# A nanobody against the sulfur carrier subunit of molybdopterin synthase

The target is the sulfur carrier subunit of a bacterial molybdopterin synthase, which supplies sulfur for making the molybdenum cofactor. The site is a mostly helical surface, flanked by strand and loop, that mixes polar and charged side chains with some hydrophobic ones.

Target sequence: MRSRNMMVITAKFFATFREVVGTNNLEMHVDRRAVVSNIIDVLEQQYPAFEGRLRKLALVAVNETYVQRQQKLQPKDVVAFFPPVSGG

Starting nanobody: QVQLQESGGGLVQPGGSLRLSCAASGRSISNYNASWFRQAPGKEREFVAVAFSDGGLTFYADSVQGRFTVSRDDAKNTVYLQMNSLKPEDTAVYYCAIVRRRRGDKLETYWGQGTQVTVSA

Predicted starting complex, target first:
């Protein structure tokens, strides 16, 4: 079996998402082929209290730039998850 | 209809290895992500590892990274967890689950019954 190409990224959680996780930051060891949607799926499994809200509602930034869920990740990326802010 | 049965648990010394299997029946696992969870006495169930249905991607909880390997054999409808360098903290009932996203954000999840892993000197 071939050795797995893993990388480390940092997941950051803001506002109510932070409350679900119980911490601001998580280091995640992920496959080098991972995209943002893969990370979301893993986090929803790890923290069922998200109840799909991370997948459905999160605004996602990688290294302080907003991205789509297909965004491919690179080693040492910082992936931040924000809940949507109500317009007022 | 869908049944998942884990096997391969047992008593092992620290530093030892075990290989868990999860045999699925009633439905093919090929369209599901296959996950392992564990629950120690007095603690909430926690995620261990997942093998995605597409592309063979795998993800692990930090506590098991580098020691555990999840794999799947869709032709045998079976999921595996190879556990190496076991520690007393790995003592738990291990559950296999298959999960897929249904229309929208709904998840379809099926759980196994669990197999006990005990790591003790």
């Amino acid at each position: 079996m071939r050795s797995r190409n893993m990388m480390v990224i940092t997941a950051k959680f803001f506002a109510t998402f932070r409350e679900v996780v119980g911490t601001n930051n998580l280091e995640m060891h992920v496959d080098r082929r991972a995209v943002v949607s893969n990370i979301i799926d893993v986090l929803e499994q790890q923290y069922p209290a998200f109840e799909g809200r991370l997948r459905k509602l999160a605004l996602v930034a990688v290294n302080e730039t907003y991205v789509q869920r297909q965004q491919k990740l690179q080693p040492k990326d910082v992936v931040a998850f924000f809940p949507p802010v109500s317009g007022g | 209809q869908v049944q998942l049965q884990e096997s391969g648990g047992g008593l092992v010394q620290p530093g030892g290895s075990l290989r868990l299997s999860c045999a699925a029946s009633g439905r093919s696992i090929s369209n599901y992500n296959a996950s392992w969870f564990r629950q120690a006495p007095g603690k909430e169930r926690e995620f261990v590892a997942v093998a995605f249905s597409d592309g063979g991607l795998t993800f692990y909880a930090d506590s098991v990274q580098g020691r555990f390997t999840v794999s799947r054999d869709d032709a045998k409808n079976t999921v595996y967890l190879q556990m190496n360098s076991l520690k007393p903290e790995d003592t738990a009932v291990y559950y296999c689950a298959i999960v897929r996203r249904r229309r929208g954000d709904k998840l379809e999840t099926y759980w196994g019954q669990g197999t006990q892993v005990t790591v003790s000197a």

Numbering is sequential along each chain, with no antibody scheme applied, and every replacement is in the binder. All structures and binding changes come from a computational model, and none is measured. Each mutant is built on and compared with the working design, the best so far.

## Leucine 57 to aspartate

The binder's Leu57, in CDR2, rests against the target's Asp31 and Arg33. In the model, this replacement seems to hurt binding. No reliable pose emerges, perhaps because a carboxylate gives up nonpolar contact and sits too near Asp31.

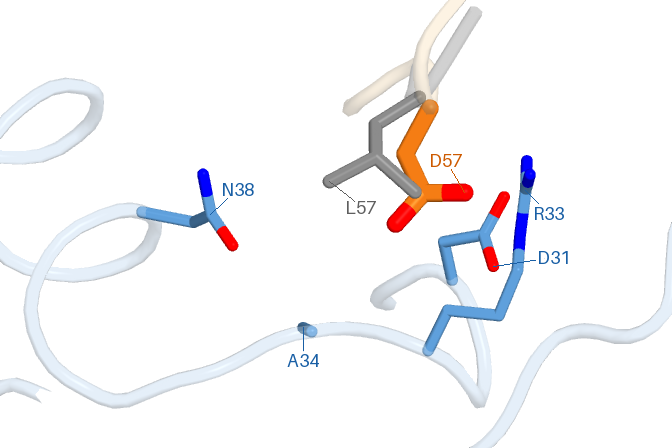
Leucine 57 to aspartate, overlaid on the earlier pose near Asp31 and Arg33, with the old side chain gray, the new one orange and target residues blue. In every panel, a dashed line is a polar contact in that particular model; the text follows the consensus of the predictions, so the two can differ.

## Leucine 107 to glutamate

Leu107, in CDR3, lies against the target's Arg55. The mutant is predicted to outperform the working design and takes its place. Glu107 forms a salt bridge with Arg55, and that charge pairing probably outweighs the loss of the binder's Gln65 contact with the target's His29.

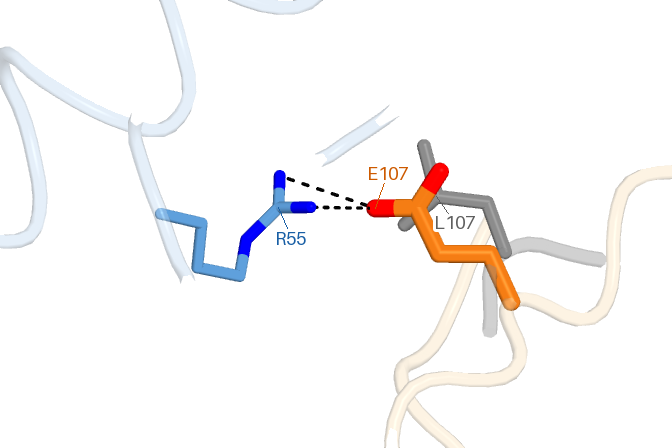
Leucine 107 to glutamate beside the target's Arg55.

## Phenylalanine 52 to leucine, arginine 103 to serine, glycine 104 to serine

Phe52, in CDR2, covers the target's Asn38, Asp41 and Val42, while Arg103 and Gly104 in CDR3 have no stable partners. Together these replacements are expected to weaken binding. Leu52 reaches only Asn38, Ser103 stays free, and Ser104 grazes the target's Lys56. The binder's Asp54 gains a hydrogen bond to Asn38, but its Phe37 and Phe47 leave the target's Gln45. Reduced coverage of the helix may be the cost.

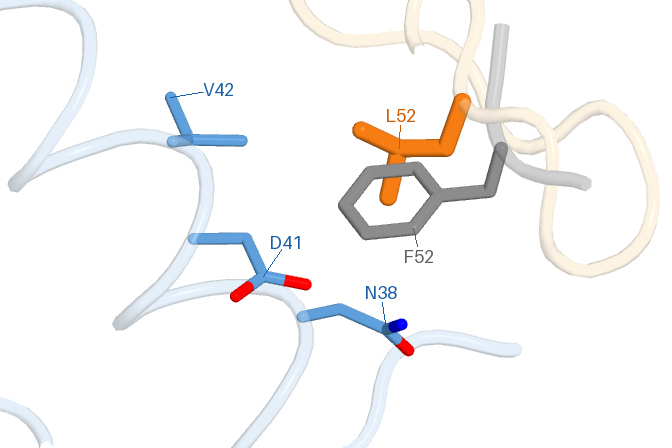
Phenylalanine 52 to leucine against the target's Asn38, Asp41 and Val42.

## Arginine 101 to threonine

Arg101, in CDR3, leans on the target's Arg55 despite their like charges. The mutant performs far worse than the working design in the prediction, with no dependable pose. In this setting, the long side chain's packing may be worth more than relief from repulsion.

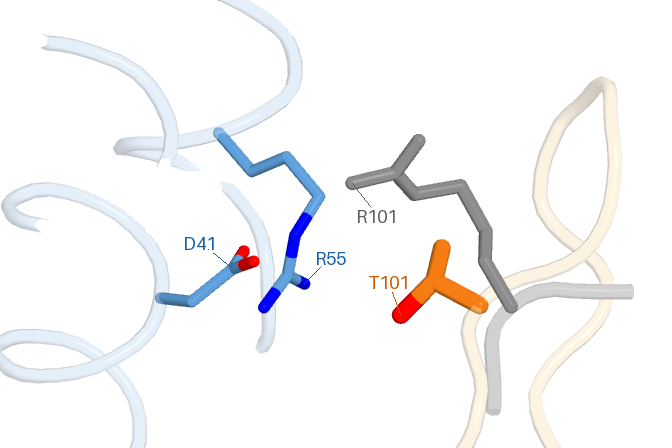
Arginine 101 to threonine, overlaid on the earlier pose near the target's Asp41 and Arg55.

## Phenylalanine 52 to leucine

Here the ring over the target's Asn38, Asp41 and Val42 is replaced alone. The change is predicted to reduce affinity. Leu52 again keeps only Asn38, and the binder's Phe37 and Phe47 again lose Gln45. Leucine is thus enough to cause a loss without the serines, probably because it covers less helix.

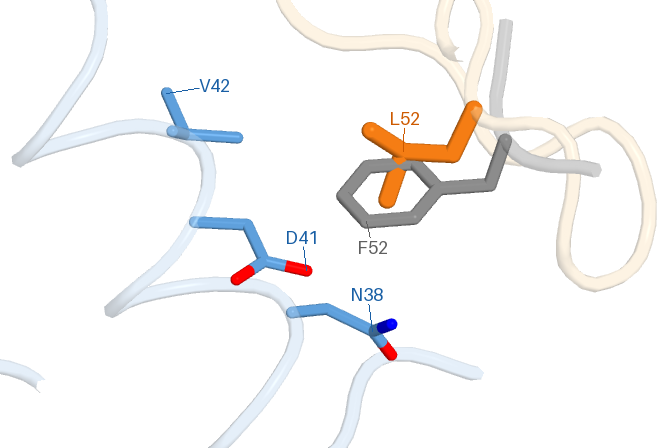
Phenylalanine 52 to leucine with the target's Asn38, Asp41 and Val42.

## Serine 35 to threonine, glycine 55 to proline, valine 99 to threonine

Ser35, in CDR1, hydrogen-bonds to the target's Gln45, and the backbone of Gly55, in CDR2, to its Arg33. Val99, in CDR3, has no lasting contact. This combination seems to hurt modelled binding badly, leaving the pose uncertain. Proline could distort the CDR2 turn and threonine could crowd Gln45, but the effects cannot be separated.

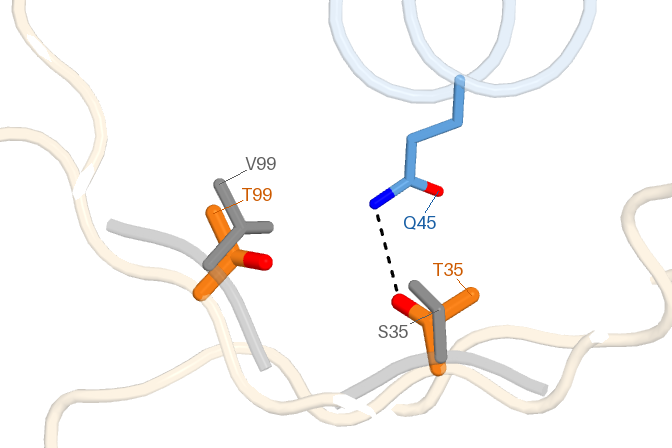
Serine 35 to threonine and valine 99 to threonine near the target's Gln45.

## Asparagine 33 to leucine, leucine 57 to isoleucine, phenylalanine 59 to leucine

The binder's Asn33 brushes the target's Asp41, and Leu57 meets its Asp31 and Arg33. Phe59, in CDR2, spans the target's Val30, Ala34, Asn38, Ile39 and Val42. The mutant is predicted to fall far short of the working design and has no convincing pose. Losing the ring from that largely hydrophobic patch is one plausible cause.

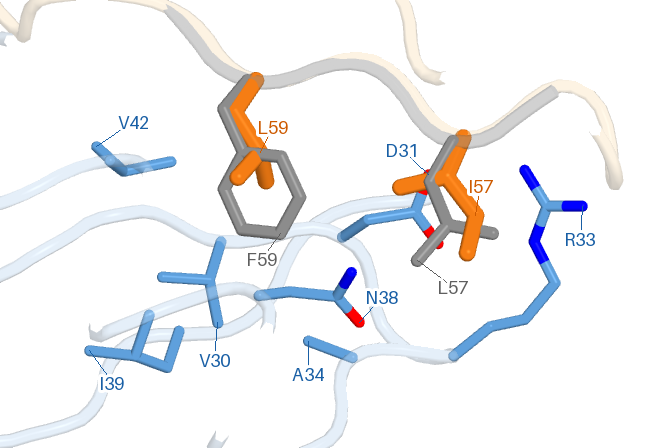
Phenylalanine 59 to leucine and leucine 57 to isoleucine, overlaid on the earlier pose near the target's Val30, Asp31, Arg33 and Val42.

## Serine 35 to lysine

Ser35 offers a small hydroxyl to the target's Gln45. Lysine here is expected to make binding much weaker. The model cannot place the binder with confidence, which suggests too little room for a long, charged side chain.

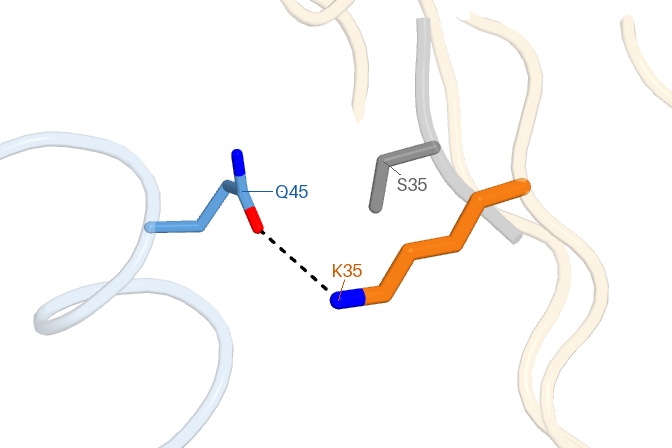
Serine 35 to lysine beside the target's Gln45.

## Arginine 101 to glycine

This removes the side chain lying along the target's Arg55. The mutant's computed performance is far below the working design's, and its pose is unresolved. As with threonine, lost packing may be responsible, and glycine could also loosen CDR3.

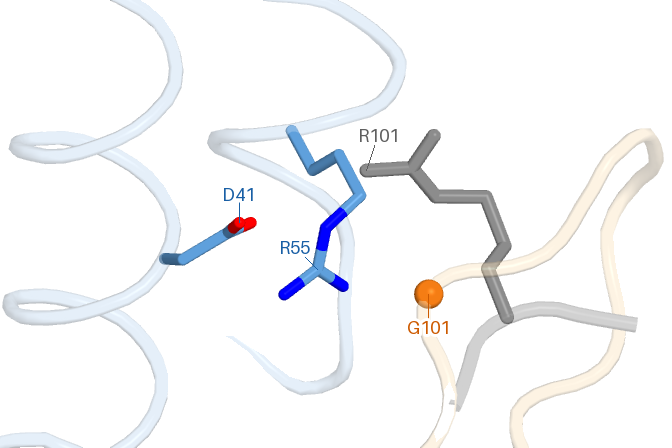
Arginine 101 to glycine, overlaid on the earlier pose near the target's Asp41 and Arg55.

## Valine 50 to tyrosine, phenylalanine 52 to leucine, phenylalanine 59 to methionine

Val50, in CDR2, just reaches the target's Val42 and Gln45, and both phenylalanines also bear on Val42. The set is predicted to reduce affinity sharply, with no trustworthy pose. Leu52 is already costly alone, and a bulky Tyr50 or flexible Met59 may further spoil the fit.

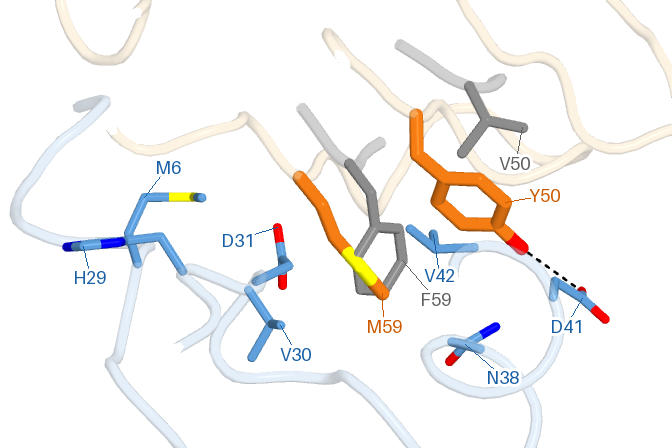
Phenylalanine 59 to methionine and valine 50 to tyrosine near the target's Val30, Asn38 and Val42.

## Phenylalanine 52 to glycine, phenylalanine 59 to glycine, aspartate 105 to asparagine

The two rings share the target's Asn38 and Val42, while Asp105, in CDR3, only skims its Lys56. These replacements seem very damaging to predicted binding. No clear pose remains, most likely because two glycines strip away much of the packing surface, though Asn105 may contribute.

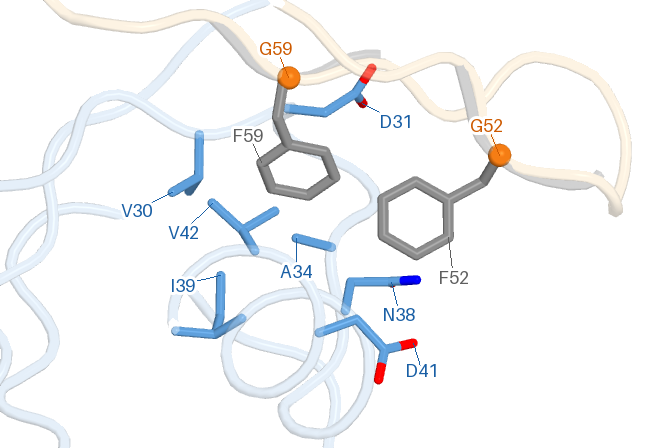
Phenylalanines 59 and 52 to glycine, overlaid on the earlier pose near the target's Val30, Asn38 and Val42.

## Serine 35 to isoleucine, valine 99 to isoleucine, arginine 101 to lysine

Ser35 bonds to the target's Gln45, Val99 has no steady partner, and Arg101 contacts the target's Arg55. The mutant greatly underperforms the working design in the model and lacks a reliable pose. Isoleucine at 35 adds bulk and removes the hydroxyl, a reasonable suspect, though Lys101 may also fit poorly.

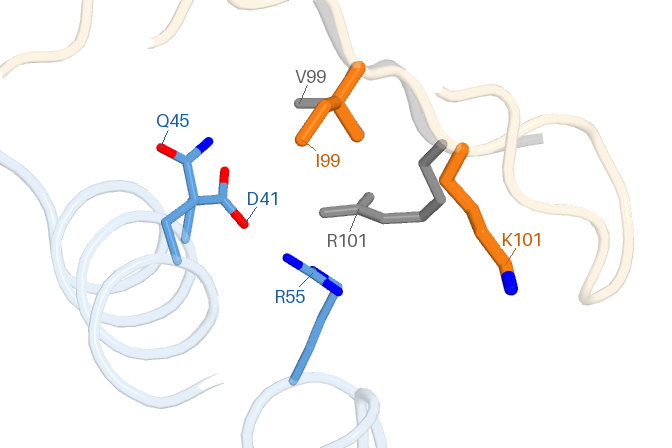
Arginine 101 to lysine and valine 99 to isoleucine, overlaid on the earlier pose near the target's Asp41, Gln45 and Arg55.

## Serine 35 to alanine, phenylalanine 52 to valine, phenylalanine 59 to threonine

All three original residues grip one target helix, Ser35 at Gln45 and the rings around Asn38 and Val42. Binding is expected to be weaker with these replacements. The binder adopts a different pose, with Val52 on the target's Tyr66 and neither Ala35 nor Thr59 making stable contact. Too little may remain to hold the original orientation.

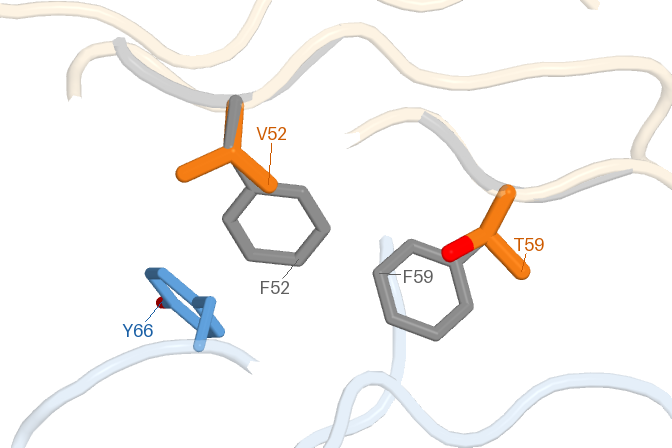
Phenylalanine 59 to threonine and phenylalanine 52 to valine, with the old binder overlaid on the new pose and the target's Tyr66 drawn.

## Phenylalanine 52 to isoleucine

Phe52 lies across the target's Asn38, Asp41 and Val42. This mutant fares far worse than the working design in the prediction, without a settled pose. Isoleucine branches next to the backbone and may fit the helix less well than even leucine does.

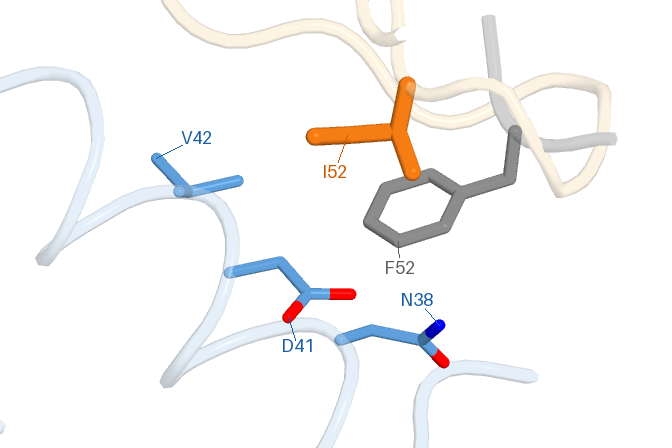
Phenylalanine 52 to isoleucine against the target's Asn38, Asp41 and Val42.

## Phenylalanine 52 to leucine, arginine 103 to serine, glutamate 107 to tyrosine

Phe52 covers the target's Asn38, Asp41 and Val42, Arg103 is unengaged, and Glu107 pairs with the target's Arg55. The combination is predicted to enhance affinity, and all three replacements enter the working design.

Tyr107 hydrogen-bonds to the target's Asp41 and Arg55 and packs against its Glu44, Gly52 and Arg55. Leu52 touches only Asn38, and Ser103 remains free. Elsewhere the binder's Asp54 bonds to Asn38 and its Val50 meets Val42, while Phe47 leaves Gln45. Since Leu52 was unfavorable earlier, tyrosine's broad contact is the likeliest source of the gain, although it is not tested alone.

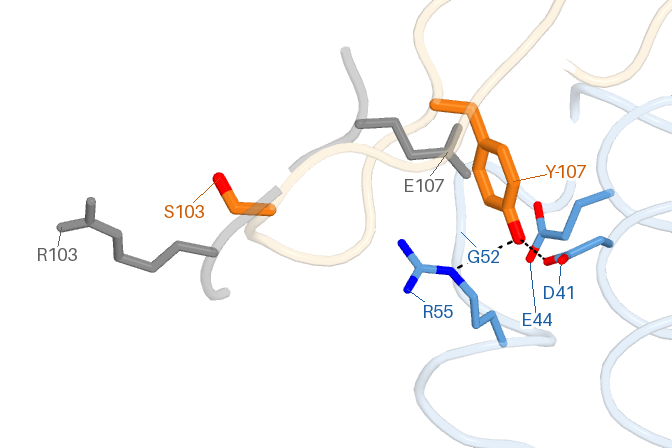
Glutamate 107 to tyrosine and arginine 103 to serine, with the target's Asp41, Glu44, Gly52 and Arg55.

## Tyrosine 107 to phenylalanine

This keeps the ring that lies against the target's Glu44, Gly52 and Arg55 but deletes the hydroxyl. In the model it seems to hurt binding severely, and the pose becomes uncertain. The hydrogen bonding to Asp41 and Arg55 therefore looks central, with a ring alone insufficient among these charges.

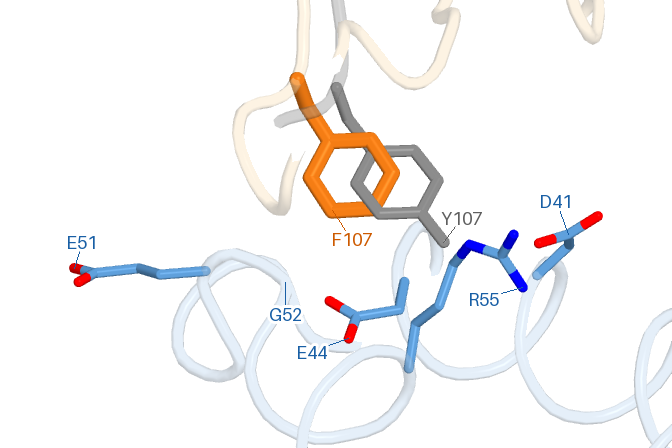
Tyrosine 107 to phenylalanine among the target's Asp41, Glu44, Gly52 and Arg55.

## Glycine 55 to glutamate, leucine 57 to glutamate, alanine 97 to asparagine

The binder's Gly55 bonds through its backbone to the target's Arg33, Leu57 contacts Asp31, Arg33 and Ala34, and Ala97 grazes Gln45. The mutant is predicted to trail the working design by far, with no credible pose. An acid near Asp31 echoes the earlier aspartate at 57, but either other replacement could share responsibility.

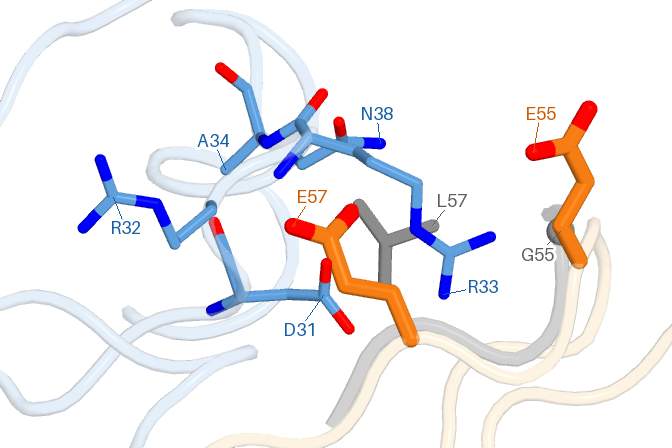
Leucine 57 and glycine 55 to glutamate, overlaid on the earlier pose near the target's Asp31, Arg33 and Ala34.

## Leucine 57 to glutamine, arginine 101 to phenylalanine, arginine 102 to glutamate

Leu57 sits on the target's Asp31, Arg33 and Ala34. Arg101 now forms a salt bridge with the target's Asp41 while still lying on Arg55, which Arg102 touches lightly. These replacements are expected to weaken binding greatly. With no firm pose, the cause is unclear, though a polar residue at 57 and a ring in place of the salt bridge are candidates.

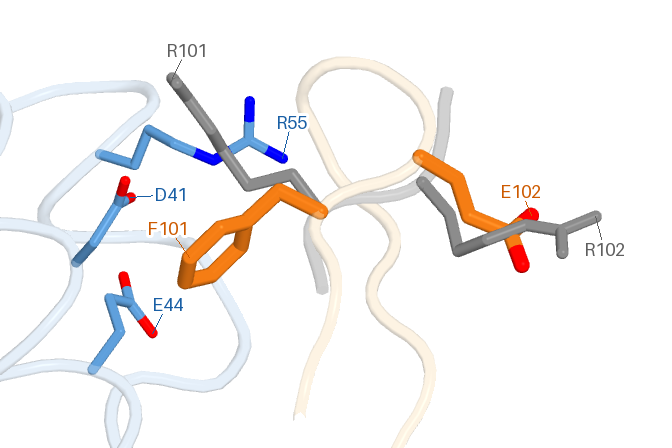
Arginine 101 to phenylalanine and arginine 102 to glutamate, overlaid on the earlier pose near the target's Asp41, Glu44 and Arg55.

## Valine 99 to arginine, arginine 101 to threonine, threonine 109 to aspartate

Val99 now rests on the target's Gln45, Arg101 contacts its Asp41 and Arg55, and Thr109, in CDR3, has no stable partner. The mutant performs better than the working design in the prediction, and all three replacements are kept.

Arg99 hydrogen-bonds to the backbone of the target's Glu44, Tyr107 gains a bond to Glu44 too, and Asp109 stays unengaged. Thr101 packs on Arg55 without the like charge. The binder loses contacts from Val50 to Val42, Thr58 to Asp31 and Tyr60 to Met6. Thr101 was very unfavorable alone in an earlier background, so Arg99 and Tyr107 may supply the hold that lets a short residue serve here. No single replacement can be credited.

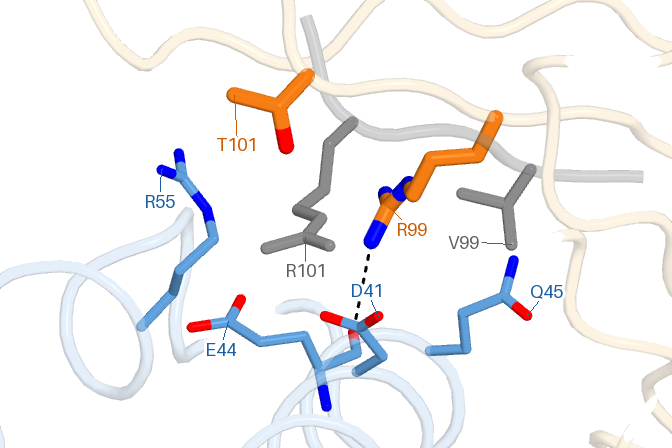
Arginine 101 to threonine and valine 99 to arginine, with the target's Asp41, Glu44, Gln45 and Arg55.

## The resulting design

This last mutant is the best overall, carrying Leu52, Arg99, Thr101, Ser103, Tyr107 and Asp109. It is predicted to bind far better than the starting nanobody, and its modelled interface is confident.

Final sequence: QVQLQESGGGLVQPGGSLRLSCAASGRSISNYNASWFRQAPGKEREFVAVALSDGGLTFYADSVQGRFTVSRDDAKNTVYLQMNSLKPEDTAVYYCAIRRTRSGDKYEDYWGQGTQVTVSA

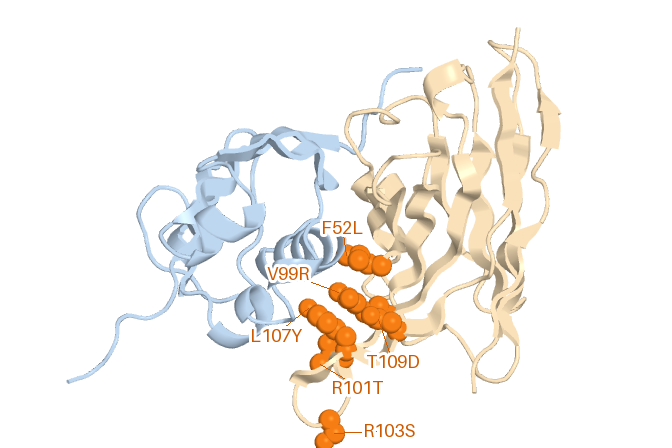
The final complex, with the target pale blue, the binder pale orange and side chains that differ from the start as orange spheres.

## What this target wants

Around the target's Glu44 and Arg55, the predictions favor a side chain that both packs and hydrogen-bonds. At binder position 107, glutamate improves on leucine, and tyrosine features in the best designs, where its hydroxyl matters greatly. Arg99 and Thr101 are favored as part of a set, while shortening Arg101 alone is unfavorable in the background tested.

Along the target's Asn38 to Gln45 helix, the predictions favor a small hydroxyl at binder position 35, supported by hydrogen bonds from Asn33 to Asp41 and Asp54 to Asn38. They favor keeping Phe59 on the target's Val30, Ile39 and Val42, though it is never replaced alone. Position 52 prefers phenylalanine in single comparisons, and leucine appears in an improved design only alongside Tyr107 and Ser103. Near the target's Asp31 and Arg33, the binder's Gly55 and nonpolar Leu57 are worth retaining.

The model argues against bulk at 35, an acid at 57, isoleucine at 52, a ring without its hydroxyl at 107, and shrinking both CDR2 phenylalanines together.